Designing a minibinder for respiratory nitrate reductase subunit beta

This site on respiratory nitrate reductase subunit beta mixes nonpolar side chains with charged groups and exposed backbone. A binder must cover the greasy surface without stranding polar atoms that lose their water. Structures and outcomes here are all computed, and no binding measurement enters the account.

Target sequence: MTMYAMVIDLNKCLGCQACSVACKMVWTDKEGADHIWYTIVETRPGRGYPYNWMEKTRKRQPMSDDDYERELRFDYGKLRKHTGSGLPYIGQTLQNGPNYDEDVGMGEDVKDAWFFYLPMMCMHCEEPSCLSSCPAEAIYKREDGIVLVDSEQCEGAGKCIDACPYKRMFLNRKTGKAEKCNLCLPRVEKGEPPLCVITCPGKARFFGRIDDETSPVYKLVKKYRVALPLLPQYGTKPKVFYIPPVMGPAKIDDEGNPGTERADYRYMEGLFGDGVRRVKEILERERSKSRSELMEVLTEFPTWKL

Starting binder: GRKERIREHYIHKFRMMYVGMLNVISYYKKNSKSEDDFEKKKKKVIKFYMELFKYYFRQYERLMNQ

Folding the sequences together gives this model.
Amino acid sequence: MTMYAMVIDLNKCLGCQACSVACKMVWTDKEGADHIWYTIVETRPGRGYPYNWMEKTRKRQPMSDDDYERELRFDYGKLRKHTGSGLPYIGQTLQNGPNYDEDVGMGEDVKDAWFFYLPMMCMHCEEPSCLSSCPAEAIYKREDGIVLVDSEQCEGAGKCIDACPYKRMFLNRKTGKAEKCNLCLPRVEKGEPPLCVITCPGKARFFGRIDDETSPVYKLVKKYRVALPLLPQYGTKPKVFYIPPVMGPAKIDDEGNPGTERADYRYMEGLFGDGVRRVKEILERERSKSRSELMEVLTEFPTWKL
Amino acid sequence: GRKERIREHYIHKFRMMYVGMLNVISYYKKNSKSEDDFEKKKKKVIKFYMELFKYYFRQYERLMNQ
């Protein structure tokens, strides 16, 4: 059984939005789609895009038009400036492996300063809520697991937008029809990876068939079990998985002793379920080895196999 | 302080977005049909990155006014 999957290593994500822009240019650079971002990178903790979608999903509240706000007056000078060198800071080593030693969180100076980046996209679920909610039966699942909208059958009911717990279904404001990520199917059928995978400078997105024992996604999801579904309590069985952002130096307490935990595990367990601590243990154990297949998978390029 | 940390965080975020923009431009430099096609795509990459910069700058302003 062919089943495509993606794994996103949150320890490697730069928050750079390369995936977002590459996807936007190909799929949603069209009339009625200005608010549509099939993938976008959020900072967490935070409100995300569309605004506050995770809380609204939990409370079963619908998204409003204001939640898709795009318009801001941009004044780069107010942000400042000065970078001194003009060059971007690049803390991760793209060629040398995961940069687990850089703390991209804000540390302990500010109560809410710990953060990580969360690339959001359609999860191409095994049991998609968008599909089951559609009154026109316009949403279907392919034999390879890719979930698609048939625009000819779509009547614009919008039930899929409310039903998706990840809010990755959008309504095109010109056509009135639902749109979603298609996992770059035209590229995948030609043996090319999704744009969000190939354009990632952090090499954080892994892609392939989860039924292929040689693919990176099989190894990360099935063999080593370090990639977890987002919000598993909603029962959709996502095929986009995340390696939680558990790596990095431990916080130092007031007495100079390293703590046992870098991150807010309660917060992360709310996102990725019970396995977060187990994933930390596996990653640390494998990193300590002189040779580790898992570490090789996480650091080798290409990050996909079709 | 808090405001200084928020400022440092957003400077880092914008720096990383600049890295991402260069990487997408580099992808199209390699994968465009012609110089004219590349320049058209380059302009669109910049356009969409400016939309994201505007979005995140608004979030920054909101946080700095708390």

The binder has 66 residues and meets the target with two helices. Each round applies several replacements to the current lead, the best design so far, so individual effects can only be inferred.

Round 1. When p.Met16Ala, p.Gly20Leu and p.Lys54Met are introduced, predicted binding declines sharply. Originally, binder Met16 rests against target Leu14, Cys16 and Ile90, binder Gly20 grazes target Cys16 and Ala18, and binder Lys54 lies along target Leu72 and Phe74. The variant cannot be placed reliably, so lost packing at 16 and crowding at 20 are only possibilities. The starting design stays.

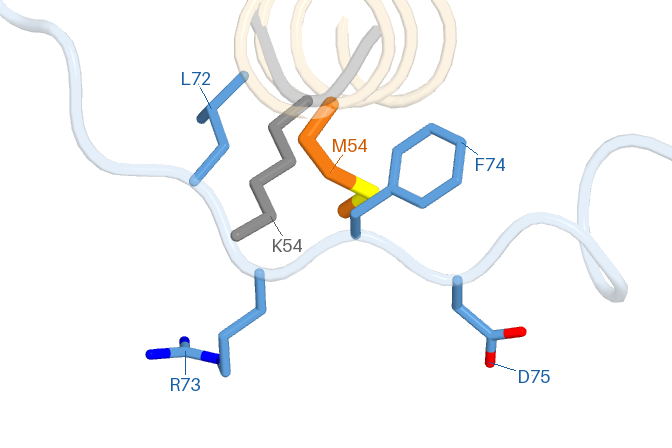
Binder p.Lys54Met overlaid on the earlier pose, with the old side chain gray, the new one orange, and target Leu72, Arg73, Phe74 and Asp75 blue. The close-ups each come from a single predicted structure, whose polar contacts are dashed; a bond that most other predictions lack is treated as absent in the text.

Round 2. By the model's reckoning, the variant with p.Arg2Val, p.Tyr27Asn and p.Phe48Tyr binds more weakly than the current lead, which stays. Binder Tyr27 hydrogen-bonds to target Arg187 and covers Leu195, Ile198 and Thr199, whereas the shorter asparagine scarcely reaches Thr199. That loss may outweigh binder Tyr48's new hydrogen bond to target Asp29. Binder position 2 trades target Val110 for Glu108.

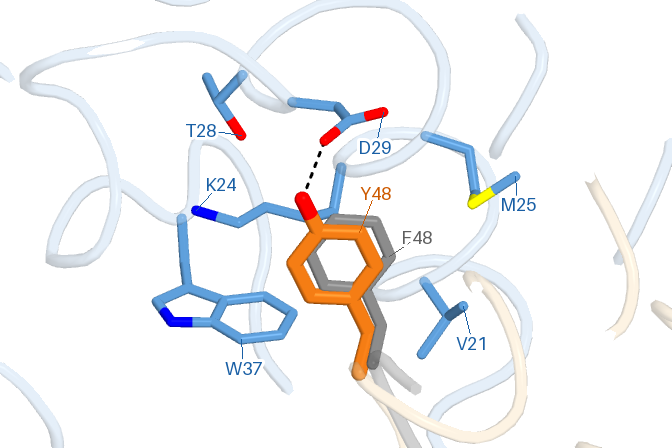
Binder p.Phe48Tyr with target Val21, Lys24, Met25, Asp29 and Trp37.

Round 3. When p.Ile11Val, p.Val45Met and p.Phe48Asn are applied, binding is expected to weaken greatly. Binder Phe48 spans target Val21, Lys24, Met25 and Asp29, but asparagine keeps only Val21, and the binder shifts. A small amide probably covers this largely nonpolar patch poorly, even with binder Met45 reaching target Val21. Binder position 11 remains uninvolved. Nothing is kept.

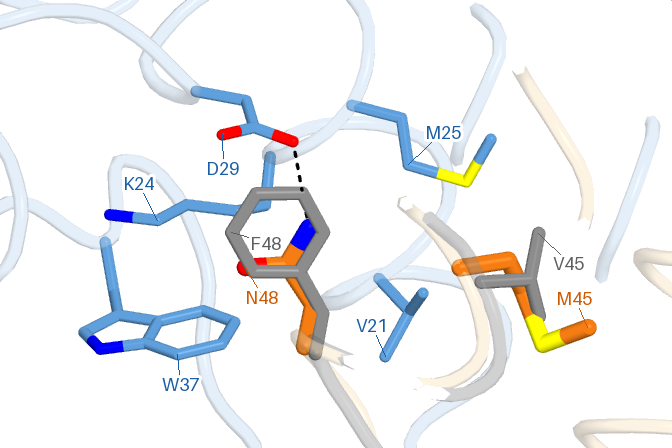
Binder p.Phe48Asn and p.Val45Met beside target Val21, Lys24 and Met25.

Round 4. After p.Lys44Glu, p.Glu51Tyr and p.Arg58Lys, the design is predicted to bind about as before. Binder positions 44 and 58 lose their salt bridges to target Asp29 and Glu69, respectively, and binder Glu44 brings a like charge near that aspartate. Binder Tyr51 settles against target Trp37, which may compensate, or the bridges may contribute little. The current lead stands.

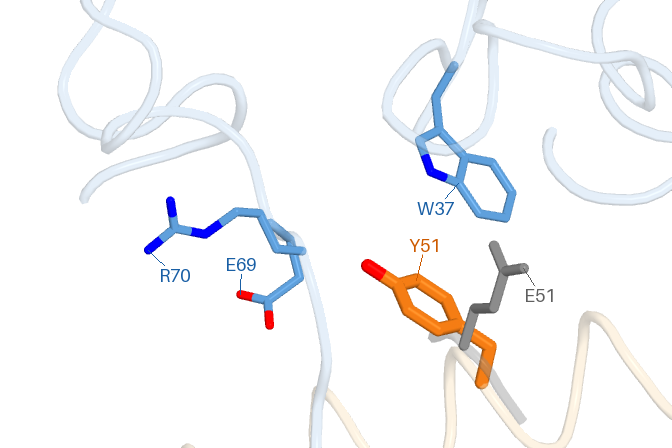
Binder p.Glu51Tyr with target Trp37, Glu69 and Arg70.

Round 5. Together, p.His9Phe, p.Lys41Gln and p.Tyr55His leave the design a stronger predicted binder. In a shifted pose, binder Phe9 keeps target Phe115 and adds Tyr100, plausibly suiting these aromatic neighbours. Binder position 55 exchanges a hydrogen bond to the target's Gly48 backbone for one to target Tyr51. Binder Gln41 still touches target Met25, and binder His12 gains a hydrogen bond to target Tyr117. All three replacements carry forward.

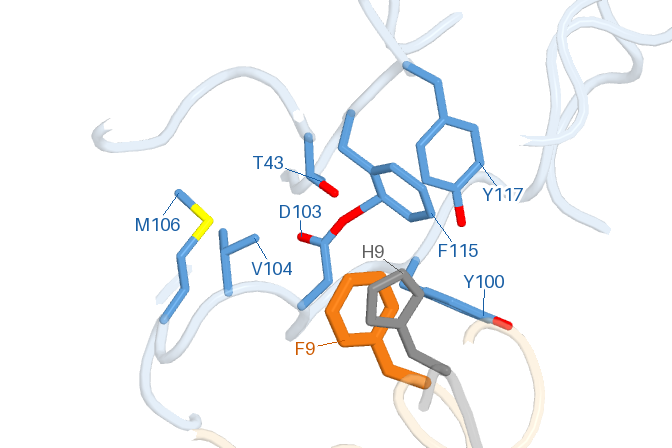
Binder p.His9Phe with target Tyr100, Phe115 and Tyr117.

Round 6. Setting p.Arg15Glu, p.Leu22Gly, p.Tyr49Arg and p.Leu52Thr against the current lead gives the lead a large predicted advantage. Binder Tyr49 hydrogen-bonds to the backbone of target Cys16, Gln17 and Ala18, while arginine merely brushes target Val21. Losing that anchor is a likely cause, although glycine at the noncontacting binder position 22 could also loosen the helix. Binder Thr52 retains leucine's partners, and binder Glu15 gains target Leu87 and Pro88. None is kept.

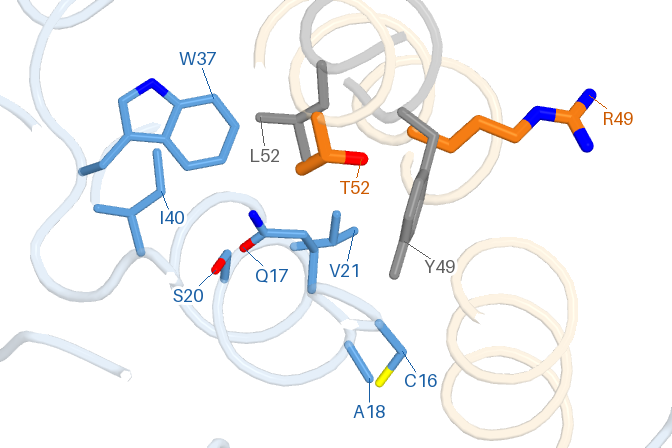
Binder p.Leu52Thr and p.Tyr49Arg near target Cys16, Gln17, Ala18 and Trp37.

Round 7. When p.Phe9Trp, p.Lys13Gly, p.Lys44Leu and p.Leu52Asp enter the current lead, modelled binding falls steeply. Binder Trp9 spreads over more target surface, but binder position 13 loses its hydrogen bond to target Thr43, and 44 its salt bridge to target Asp29. Binder Asp52 sets a charge against target Gln17 and Trp37, where shedding water is probably costly. The variant is dropped.

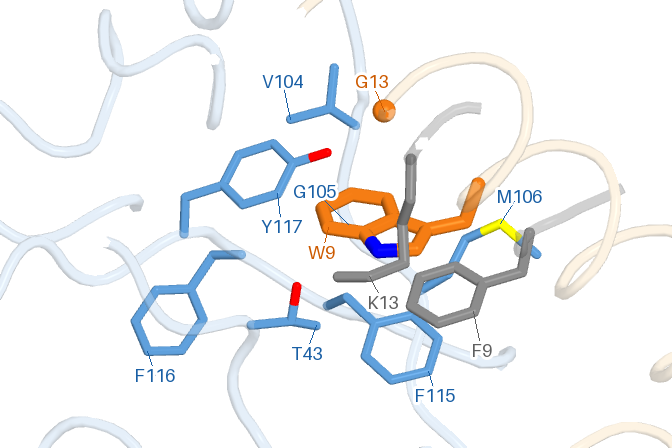
Binder p.Phe9Trp and p.Lys13Gly with target Thr43, Phe115 and Tyr117.

Round 8. The model rates the variant with p.Phe14Tyr, p.Gly20Gln, p.Asn23Leu and p.Val24Arg a far weaker binder, and the current lead stays. In the lead, binder Phe14 touches target Leu79, binder Asn23 hydrogen-bonds to the target's Thr199 backbone, and binder Gly20 and Val24 lie by target Ala18. Long side chains may not fit near that alanine, but no dependable pose emerges to show it.

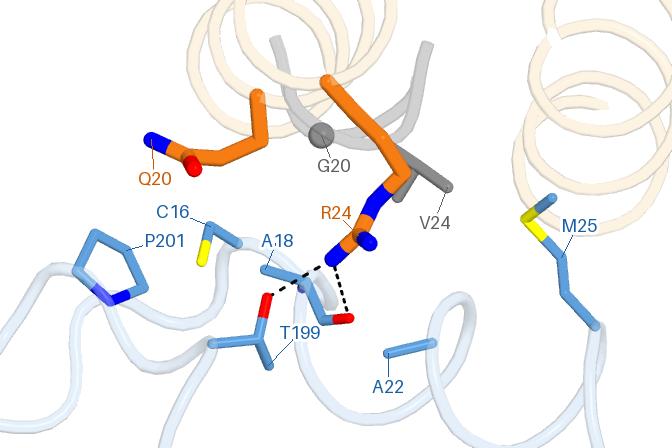
Binder p.Val24Arg and p.Gly20Gln with target Cys16, Ala18 and Ala22.

Round 9. With p.Lys13Ser, p.Asn23Tyr and p.Lys54Glu applied, the grip on the target is expected to strengthen. Binder Tyr23 gives up the backbone hydrogen bond and lies across target Thr199 and Pro201; aromatic rings often pair well with proline. Binder position 13 switches its hydrogen bond from target Thr43 to Tyr117, and 54 moves from target Leu72 and Phe74 to Thr57. The whole binder shifts, further blurring the credit. All three are adopted.

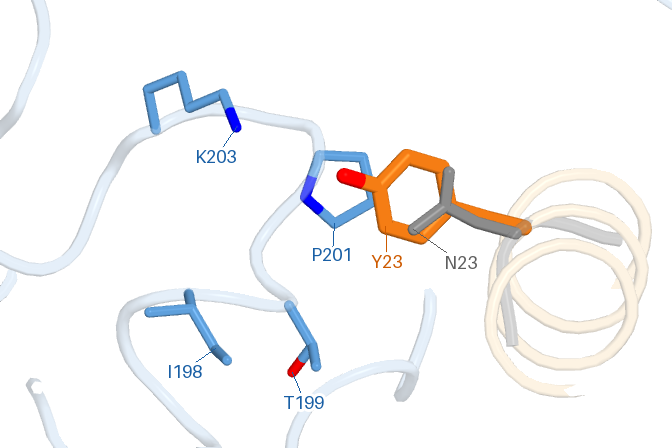
Binder p.Asn23Tyr near target Thr199 and Pro201, with the old binder overlaid on the new pose.

Round 10. After p.Phe38Glu, p.Lys44His and p.Leu52Tyr, predicted binding is much as before. Binder Tyr52 keeps target Gln17, Trp37 and Trp53 and adds target Val21, Ile40 and Tyr49, suggesting room for a ring. Binder His44 replaces the salt bridge to target Asp29 with a hydrogen bond, while binder position 38 stays off the interface. Broader contact brings no net gain, and the current lead remains.

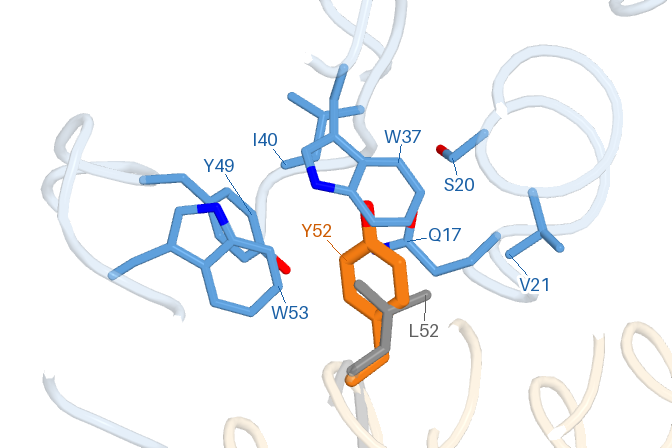
Binder p.Leu52Tyr among target Gln17, Trp37, Ile40, Tyr49 and Trp53.

Round 11. Combining p.Phe9Ile, p.Met16Glu and p.Tyr49Lys leaves a far weaker predicted binder, which is discarded. No trustworthy pose results, so only the old contacts offer clues. The binder loses its ring against target Phe115 and Tyr117, gains a charge where methionine meets target Leu14 and Cys16, and again gives up the tyrosine that holds the target backbone. Any of these could hurt.

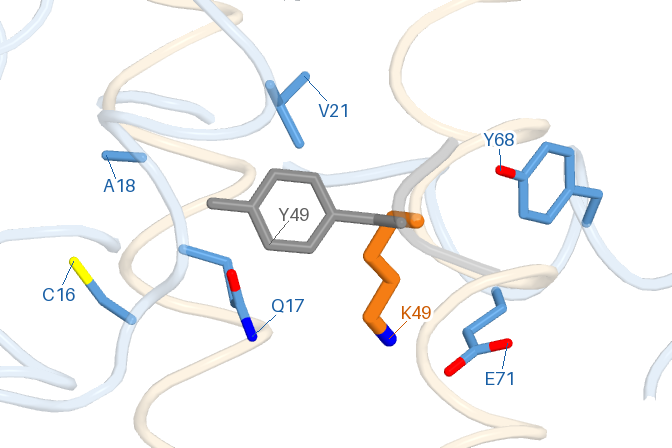
Binder p.Tyr49Lys overlaid on the earlier pose, beside target Cys16, Gln17 and Ala18.

Round 12. Comparing p.Glu8Lys, p.Phe9Tyr and p.Met16Phe with the current lead gives a rough tie in computed binding. Binder Tyr9 preserves the ring's packing and adds a hydrogen bond to target Thr43. Binder Phe16 keeps target Leu14 but loses Cys16, and binder Lys8 only skims target Asp103 and Glu108. Small gains and losses may cancel. The lead is unchanged.

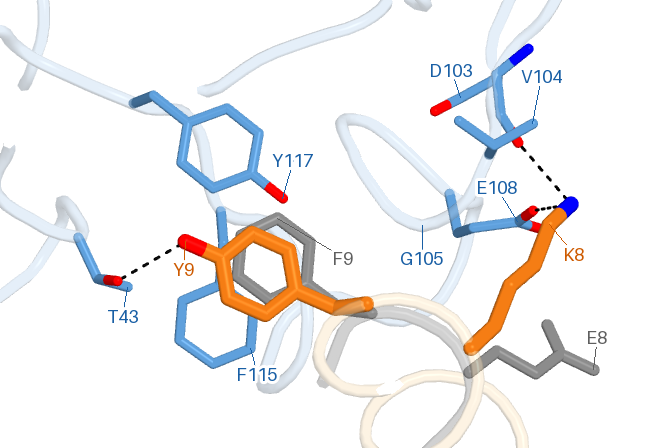
Binder p.Phe9Tyr and p.Glu8Lys with target Thr43, Asp103, Glu108 and Phe115.

Round 13. When p.Ser13Lys, p.Leu22Gln, p.Lys47Arg and p.Phe48Leu are introduced, predicted binding improves. As the pose adjusts, binder Lys13 and His12 recover their hydrogen bonds to target Thr43 and Tyr117, respectively. Binder position 47 no longer sits close to target Arg58, perhaps easing repulsion. Binder Leu48 still covers target Val21, Lys24, Met25 and Trp37, so a ring seems unnecessary there. Binder Gln22 makes no lasting contact. All four carry forward.

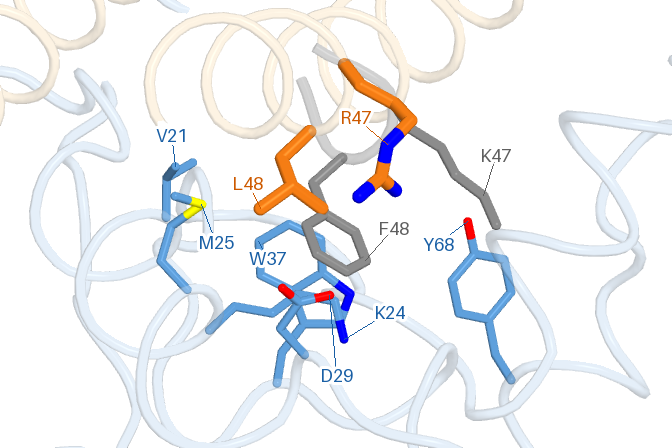
Binder p.Phe48Leu and p.Lys47Arg with target Val21, Met25, Asp29 and Trp37.

Round 14. By the model's estimate, the variant with p.Met16Leu, p.Gln41Lys and p.Glu61Phe is weaker than the current lead, which is retained. Binder positions 16 and 41 keep target Leu14 and Met25, respectively, and 61 remains unengaged, so these contacts do not explain the decline. The cause may be indirect: binder His12 loses target Tyr117, and binder Met17 loses target Gln17.

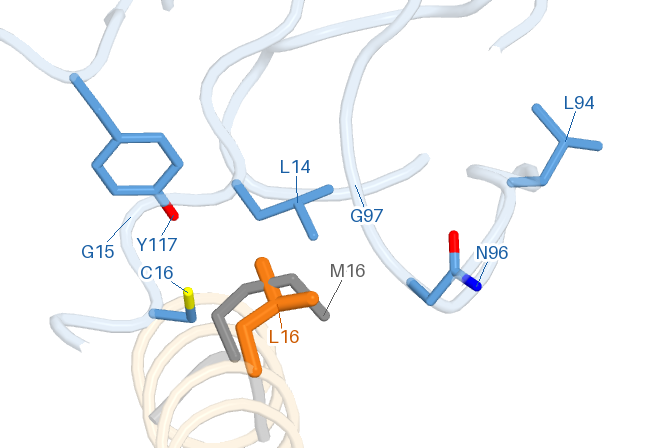
Binder p.Met16Leu near target Leu14, Cys16 and Tyr117.

Round 15. When p.Glu8Thr, p.Tyr28Trp and p.Glu54Gln are applied, binding is expected to persist essentially unchanged. Binder Trp28 extends from target Met25 onto Val26, while binder Gln54 largely withdraws from target Thr57 and binder Thr8 loses a glancing touch on target Val110. These positions appear tolerant, but the current lead stays.

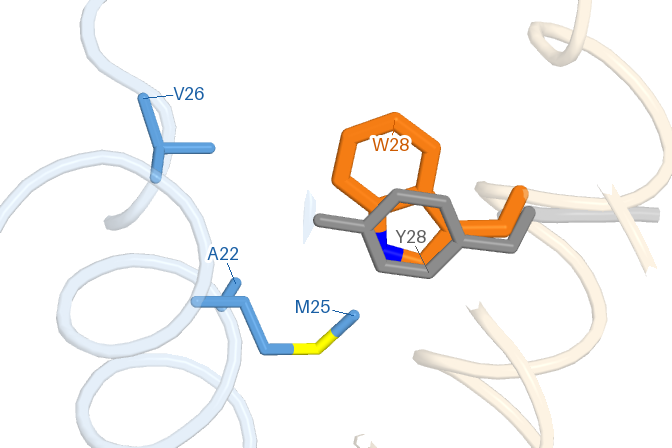
Binder p.Tyr28Trp beside target Ala22, Met25 and Val26.

Round 16. After p.Glu8Lys, p.Phe57Gly and p.Arg58Asn, the modelled binder shifts but holds about as tightly. Binder Glu8 and Phe57 have little or no contact to lose. Binder Asn58 gives up both packing and a like-charge encounter with target Arg60, effects that may offset each other. Nothing carries forward.

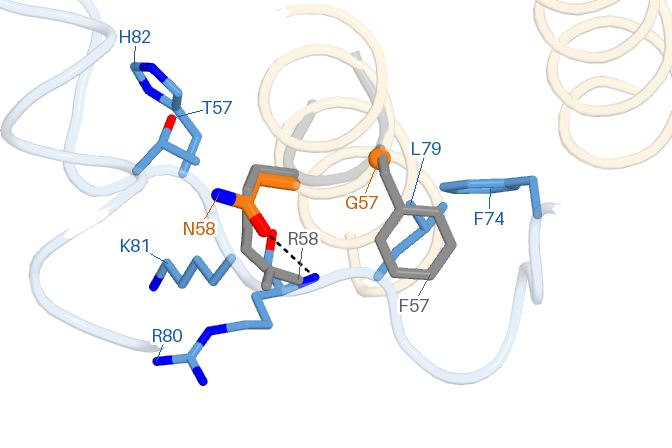
Binder p.Arg58Asn and p.Phe57Gly with target Thr57, Phe74 and Leu79, the old binder overlaid on the new pose.

Round 17. Making p.Tyr23Trp, p.Leu52Phe and p.Glu61Lys leaves an about equally good predicted binder. Binder Trp23 keeps target Pro201 and adds Leu87 and Ile90, binder Phe52 adds target Ile40 and Tyr49, and binder Lys61 forms a salt bridge with target Glu71. The shifted pose costs packing on target Tyr117 and Thr57, possibly balancing these gains. The current lead stands.

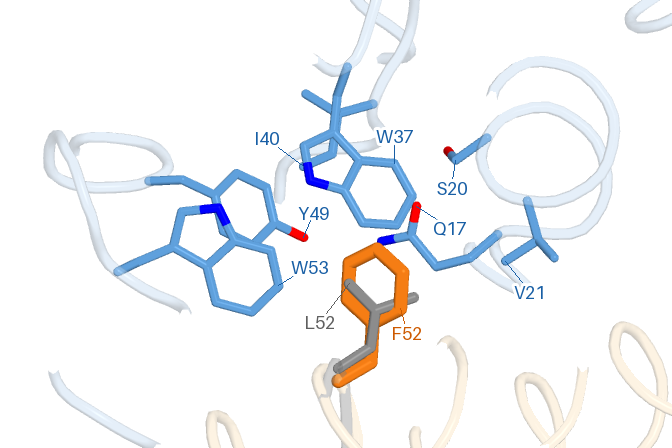
Binder p.Leu52Phe among target Trp37, Ile40, Tyr49 and Trp53, with the old binder overlaid on the new pose.

The best design overall comes from round 13: GRKERIREFYIHKFRMMYVGMQYVISYYKKNSKSEDDFEKQKKKVIRLYMELFEHYFRQYERLMNQ

It is predicted to bind far better than the start, with a confidently modelled interface. It carries p.His9Phe, p.Leu22Gln, p.Asn23Tyr, p.Lys41Gln, p.Lys47Arg, p.Phe48Leu, p.Lys54Glu and p.Tyr55His, and position 13 is back to lysine.

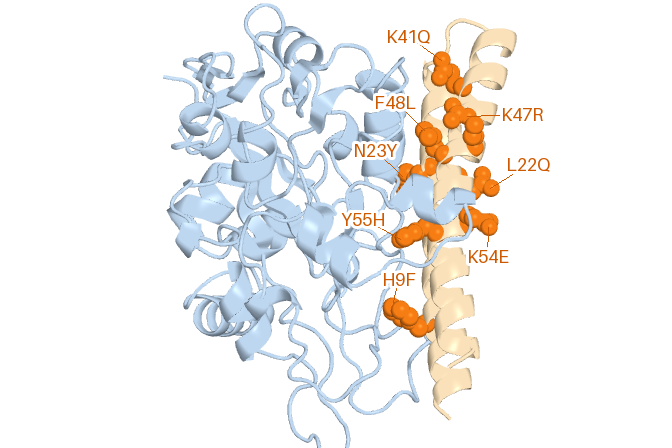
The final complex, with the target pale blue, the binder pale orange and side chains that differ from the start as orange spheres.

Although no replacement is tested alone, the predictions favor a recognizable pattern. On the binder's second helix, they favor Tyr49 bonding to the backbone of target Cys16, Gln17 and Ala18, leucine or phenylalanine at 48 over target Val21 and Met25, and leucine or an aromatic ring at 52 against target Trp37 and Trp53. Binder His55 and Tyr56 supply neighbouring hydrogen bonds.

On the binder's first helix, they favor phenylalanine or tyrosine at 9 by target Phe115, hydrogen-bonding side chains at 12 and 13, methionine or perhaps phenylalanine at 16 by target Leu14, and aromatic rings at 23 and 27 over target Pro201 and Thr199.

The weaker predicted variants argue against enlarging binder Gly20, replacing binder Tyr49 with a basic residue, putting alanine, glutamate or leucine at 16, or placing small polar side chains at 27, 48 or 52.